# Designing a minibinder for an Anaerolineae nucleotidyltransferase domain

The target is a nucleotidyltransferase domain-containing protein from an Anaerolineae bacterium.

Target sequence: MTDSVRDHLGIDDLIKDKREAIIQLAAQYGASNVRVFGSVARGDANESSDIDLLIDQDWSRLSGWGGMALVVALEELLGRKVDVATVEELKPHIQKQALKEAVRL

Starting binder: SIKEEIEKPMKELEEFIKENKIKGRAAEVFLEVAKESFADEEFFRKYAKAEKEGNQKEVWRLLKKPFKRVKKRIRAAQ

Predicted structure:
Amino acid sequence: MTDSVRDHLGIDDLIKDKREAIIQLAAQYGASNVRVFGSVARGDANESSDIDLLIDQDWSRLSGWGGMALVVALEELLGRKVDVATVEELKPHIQKQALKEAVRL
Amino acid sequence: SIKEEIEKPMKELEEFIKENKIKGRAAEVFLEVAKESFADEEFFRKYAKAEKEGNQKEVWRLLKKPFKRVKKRIRAAQ
């Protein structure tokens, strides 16, 4: 049945009831103000889409590979690829769009 | 030598692996990719400078590409 491919997926479809768990994991690594952007925030994701997260990071709370530990934990929690970025590491044009579409968890 | 200079960041990675309960092949891949990355003299100098300056924002940025290689290599082994 080819009409069973799910698309137009959003936060309720891919994040579901895990908002608080994401926030708690982020806080363990000094990350706050967790937002979803990209296709999931726009409601146009599909079952293979990555989840793009935007955070504010307290850099005094990280050392070495610590930031990647958050990504590992989130991928395990959400069962799919997760990309995590801070605002300042995005290119200026991407920053504007990401902030416009971002949905705070 | 570069071997002696990477002992500390490699030990920190081992602690990261243990703390995050990364086991088996995944742990091996993290260590392999880290060794490969730190063996690149230009990469290691940037990493070491960022660490010495406490610039964890730059450490974060530098480690994203190696981390993508870790994820890709782990998936290829499954």

Every structure and binding outcome here is predicted by a model, not measured in an experiment.

## The rim near the target's Gly64 and Trp65

The first variant changes the binder's Tyr47 to Arg, and in a word, the prediction is neutral. The helix 3 tyrosine only grazes the target's Gly64, and arginine finds no lasting partner, so there seems little to lose. The starting design remains the parent, the best design so far, on which each variant is built.

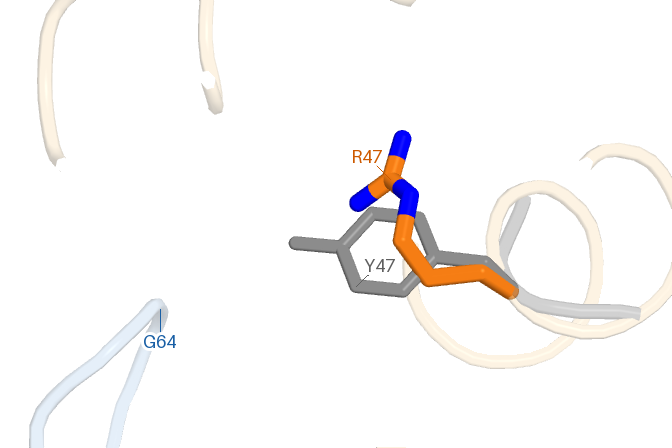
Tyr47 to Arg near the target's Gly64, with the old side chain gray, the new one orange and target residues blue. The close-ups each come from a single predicted structure, whose polar contacts are dashed; the text goes by what most predictions agree on, which may be fewer bonds.

With Asn20 to Leu and Phe38 to Pro, predicted affinity goes down. Leucine cannot keep the helix 1 asparagine's hydrogen bond to the target's Tyr29, and proline gives up a faint contact with the target's Trp65. Proline may also strain helix 2, but either substitution could be responsible.

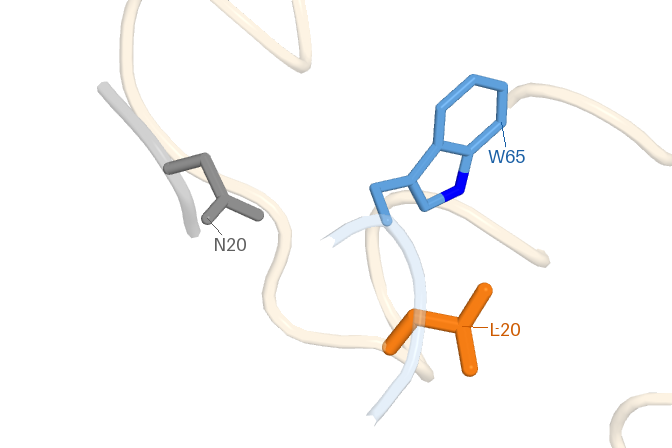
Asn20 to Leu and the target's Trp65, with the old binder laid onto the new pose.

## Helix 4 and the surface beneath it

Glu51 to Leu with Trp60 to Phe likely makes a looser binder. The tryptophan lies against the target's Trp59, Leu62, Gly67, Met68 and Val84 and hydrogen-bonds to Glu89. Phenylalanine, smaller and without a donor, loses Leu62, Val84 and that bond. This is a plausible cause, since Glu51 hardly reaches the target, though the pair is not separated.

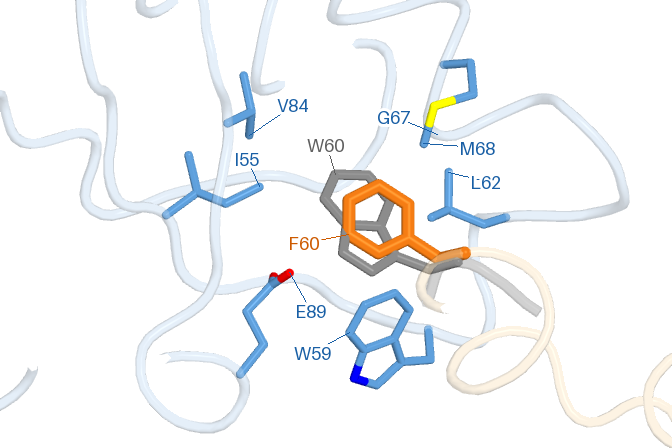
Trp60 to Phe among the target's Trp59, Leu62, Gly67, Met68, Val84 and Glu89.

A variant with Phe67 to Leu and Lys71 to Asp should come out level with the parent. Leucine holds the target's Met68 and Val71 but not Val72. Aspartate trades a salt bridge with the target's Glu75 for contact with Lys81, while sitting near the negative Glu75 and Asp83. These contacts don't explain the lack of a penalty.

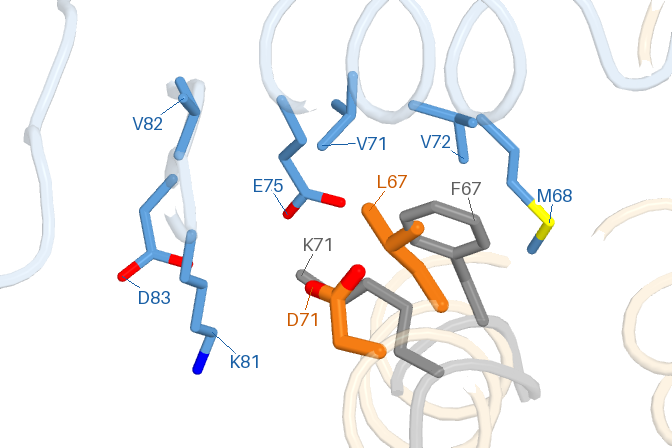
Phe67 to Leu and Lys71 to Asp by the target's Met68, Val71, Val72, Glu75, Lys81 and Asp83.

Changing Trp60 to Tyr leaves the modelled grip as it was. Like phenylalanine, tyrosine loses the target's Leu62 and Val84, but its hydroxyl preserves the hydrogen bond to Glu89. The comparison suggests that this site suits a large ring carrying a donor.

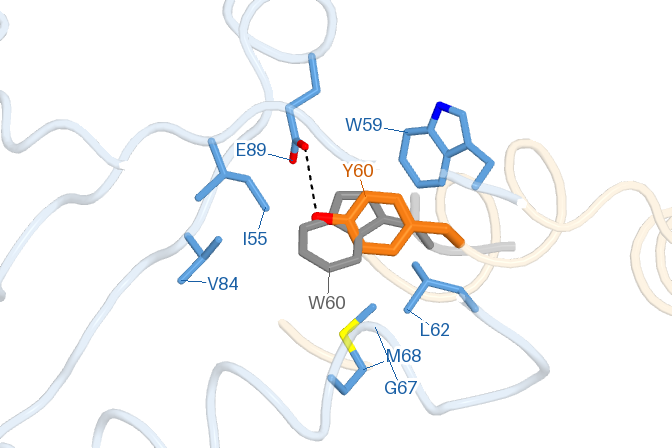
Trp60 to Tyr among the target's Trp59, Gly67, Met68 and Glu89.

Carrying Lys57 to Tyr and Val59 to Gln, the binder is predicted to be no different in strength. Tyrosine gives up a salt bridge to the target's Glu88 but rests against Trp59, Glu88 and Glu89. Glutamine replaces valine's contact with the target's Gly64 with a hydrogen bond to that residue's backbone. Gains and losses may cancel.

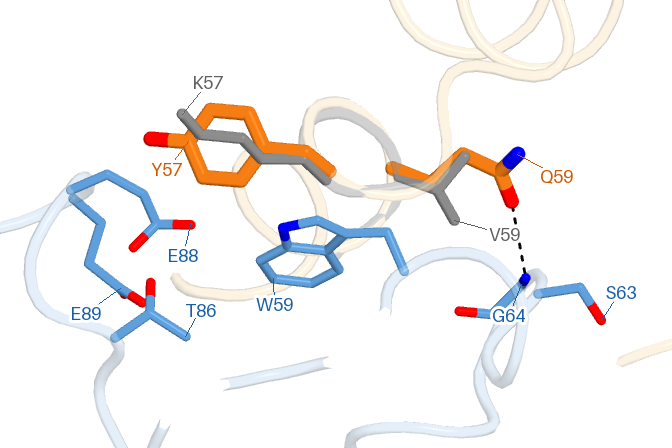
Lys57 to Tyr and Val59 to Gln near the target's Trp59, Gly64, Glu88 and Glu89.

For Gln56 to Leu, the computed verdict is worse. Glutamine lies along the target's Trp59 and Leu62 and hydrogen-bonds to the Gly64 backbone, whereas leucine keeps only Trp59. A loop's exposed backbone offers polar groups that a hydrocarbon cannot satisfy, which may explain the drop.

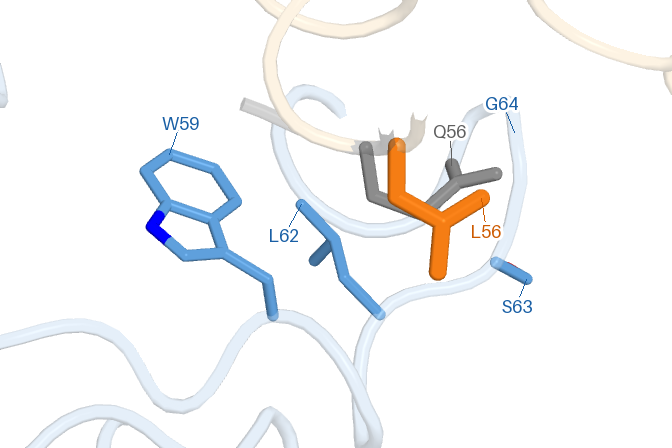
Gln56 to Leu beside the target's Trp59, Leu62, Ser63 and Gly64.

## Helices 1 and 2 and their neighbors on helix 4

Predicted affinity falls with Leu13 to Glu. The glutamate retains leucine's contact with the target's Trp65 and even adds hydrogen bonds to it, backbone included. Those probably fail to repay the cost of stripping water from a charged group beside a large hydrophobic ring.

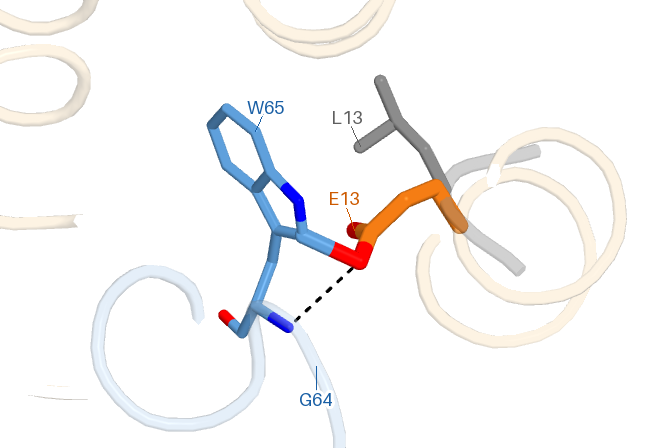
Leu13 to Glu next to the target's Gly64 and Trp65.

Ile6 to Thr with Leu31 to Lys likely gives a tighter binder, which becomes the new parent. Neither position, in helices 1 and 2 respectively, holds a contact with the target before or after. Both become more polar, which might affect how the binder's helices settle, but the contacts offer no explanation.

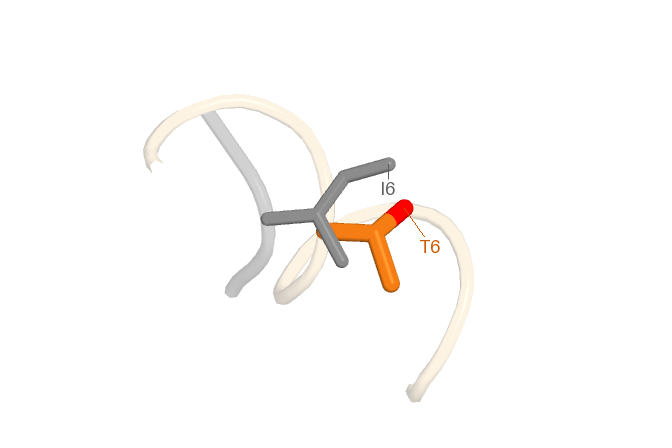
Ile6 to Thr, with no target residue close enough to draw.

Phe16 to Tyr with Lys64 to Gln is expected to land far behind the parent. The ring at position 16 leaves the target's Trp65, Met68 and Ala69 for Gly66. Glutamine loses lysine's salt bridge to the target's Glu89 and hydrogen bond to the Val84 backbone. With both sites disturbed, this variant cannot apportion the blame.

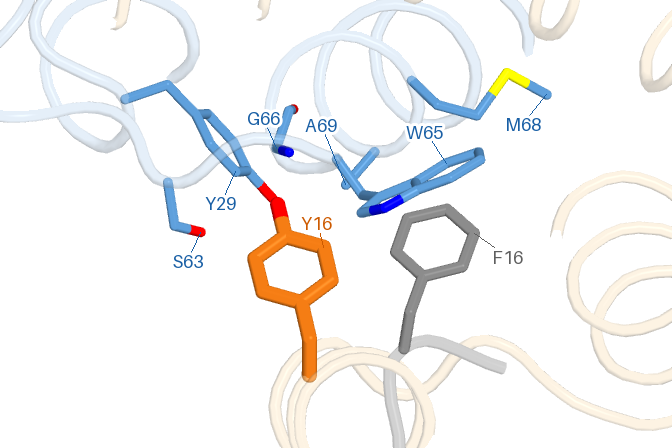
Phe16 to Tyr near the target's Trp65, Gly66, Met68 and Ala69.

Substituting Phe38 to Leu and Phe67 to Met loosens the modelled grip. Position 38 loses its light touch on the target's Trp65, and methionine keeps Met68 and Val71 but misses Val72. Leucine at 67 lost that same contact in a neutral variant, so suspicion leans toward position 38, without proof.

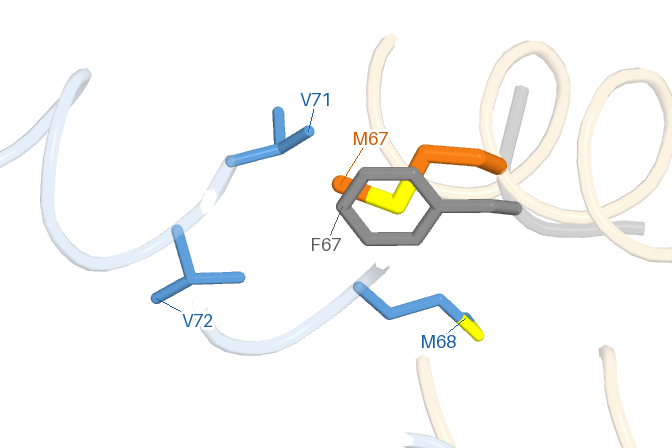
Phe67 to Met against the target's Met68, Val71 and Val72.

Carrying Ala27 to Glu and Glu28 to Ile, the binder is predicted to be stronger, and both substitutions pass into the parent. Neither touches the target, but their helix 2 neighbors engage: Phe30 reaches the target's Ala69, and Val33 and Phe38 settle against Trp65. On helix 4, Gln56 and Trp60 lose some packing. A better-seated helix 2 may account for the gain.

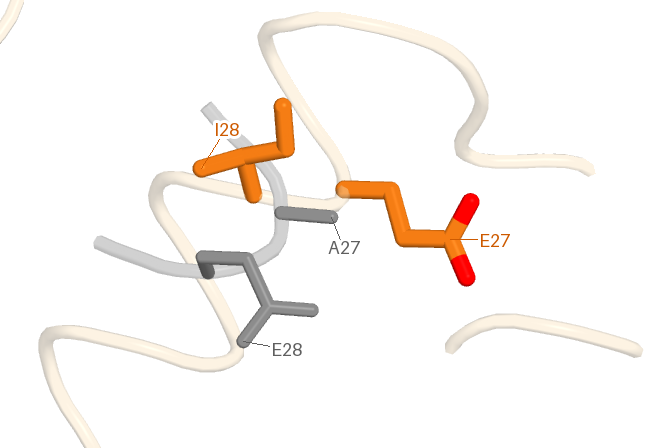
Ala27 to Glu and Glu28 to Ile, with no target residue close enough to draw.

## The charged edge and the target's Trp59–Trp65 stretch

Arg75 to Trp is, in a word, neutral in the prediction. The helix 4 arginine forms a salt bridge with the target's Glu75 but also sits against the positive Lys81. Tryptophan merely brushes Lys81, so an attraction and a repulsion disappear together, perhaps offsetting each other.

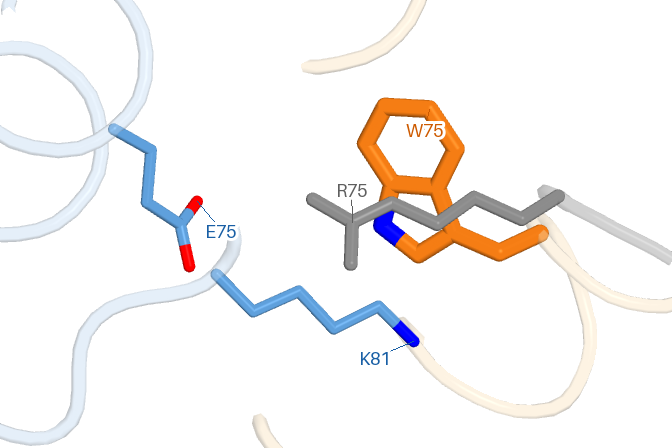
Arg75 to Trp by the target's Glu75 and Lys81.

With Val33 to His, predicted affinity stays the same. Histidine takes over valine's contact with the target's Trp65. The binder's Phe38 and Tyr47 lose hold of that ring, while its Lys64 gains a salt bridge to the target's Asp83, in what looks like an even exchange.

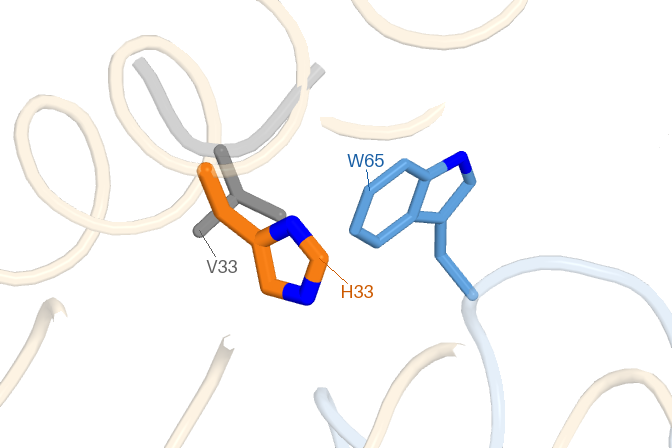
Val33 to His against the target's Trp65.

Val59 to Ala with Trp60 to His likely makes a much looser binder. Alanine no longer reaches the target's Gly64. Histidine still hydrogen-bonds to the target's Glu89 and touches Trp59 and Leu62, but vacates Gly67, Met68, Val71 and Val84. A donor without enough bulk seems insufficient, though the alanine may share the blame.

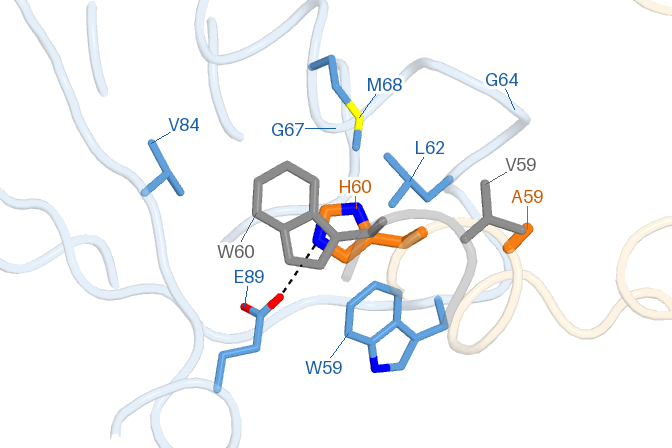
Val59 to Ala and Trp60 to His near the target's Trp59, Gly64, Met68, Val84 and Glu89.

Phe38 to His with Gln56 to Asp should finish far behind the parent in predicted binding. Aspartate preserves glutamine's contact with the target's Ser63 and its bond to the Gly64 backbone, while histidine lets go of Trp65, as does the binder's Phe67. Lost cover on Trp65 could be the cause, but so could the new charge.

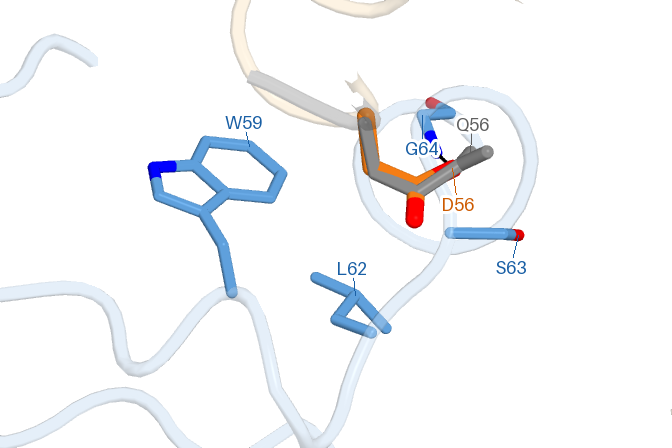
Gln56 to Asp beside the target's Trp59, Leu62, Ser63 and Gly64.

## Helix 1 and the binder's Lys64

Made alone, Phe16 to Tyr leaves the computed grip unchanged. Tyrosine stays on the target's Trp65 and exchanges packing against Gly66 and Ala69 for a hydrogen bond to the Gly66 backbone. The parent has changed since the earlier pairing with Lys64 to Gln, but this result points to the lysine as the main loss there.

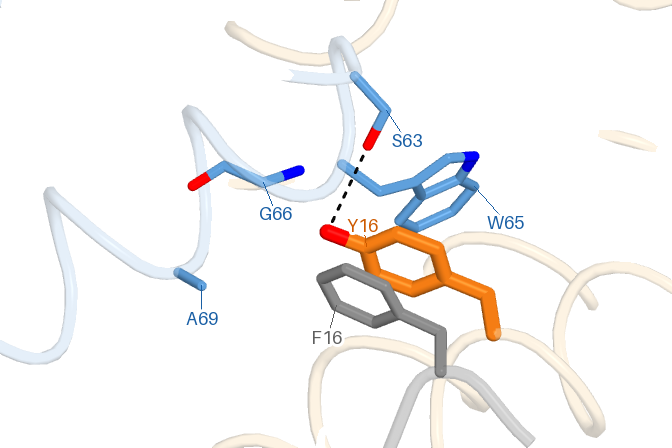
Phe16 to Tyr near the target's Trp65, Gly66 and Ala69.

Carrying Phe38 to Pro and Lys64 to Tyr, the binder is predicted to be far weaker. Proline abandons the target's Trp65. Tyrosine only skims the target's Val84, losing lysine's backbone hydrogen bond there, its Glu89 salt bridge and its Met68 contact. Both positions have featured in earlier setbacks, and both may contribute.

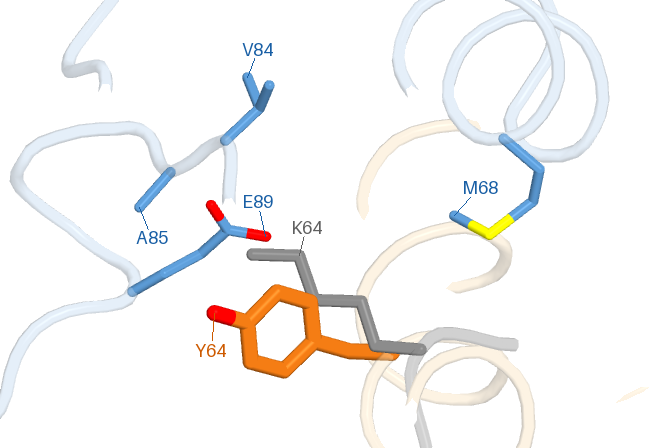
Lys64 to Tyr near the target's Met68, Val84, Ala85 and Glu89.

For Pro9 to Ala, the prediction is better, and the substitution is kept. Neither residue contacts the target, but alanine restores a backbone NH that may make helix 1 more regular. Elsewhere the binder's Phe16, Ala26 and Gln56 pick up the target's Gly64, Val72 and Trp59 respectively, while its Val59 slips off Gly64.

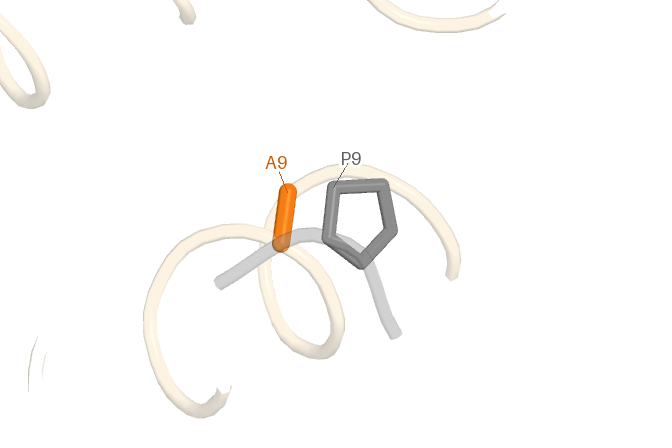
Pro9 to Ala, with no target residue close enough to draw.

## The interface as a whole

The best design combines Ile6 to Thr, Pro9 to Ala, Ala27 to Glu, Glu28 to Ile and Leu31 to Lys. It is predicted to bind far better than the start, with a confidently modelled interface.

Final binder: SIKEETEKAMKELEEFIKENKIKGRAEIVFKEVAKESFADEEFFRKYAKAEKEGNQKEVWRLLKKPFKRVKKRIRAAQ

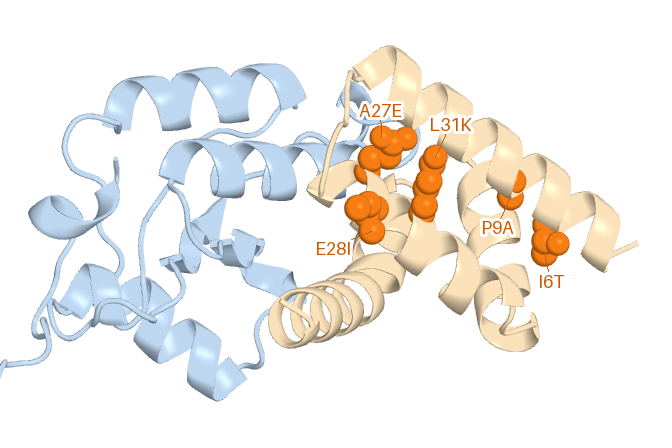
The final complex, with the target pale blue, the binder pale orange and side chains that differ from the start as orange spheres.

The predictions favor a largely hydrophobic cradle for the target's Trp65, built from the binder's Leu13, Phe16, Phe30, Val33, Ala34, Phe38, Tyr47, Leu63 and Phe67. Tyrosine is tolerated at 16 and histidine at 33, but glutamate at 13 is best avoided. Every variant replacing Phe38 falls behind, though always with a second substitution.

On helix 4, they favor a large aromatic donor at 60, tryptophan or tyrosine, to cover the target's Met68 and bond to Glu89. Glutamine at 56 suits the target's Gly64 backbone, and lysine at 64 suits Glu89 and the Val84 backbone. Shrinking position 60 to histidine or removing that lysine looks risky, again on paired evidence, while the charges at 57, 71 and 75 appear more negotiable.

All the retained substitutions lie away from the target, so the predictions favor preserving these anchors while adjusting the helices that hold them in place.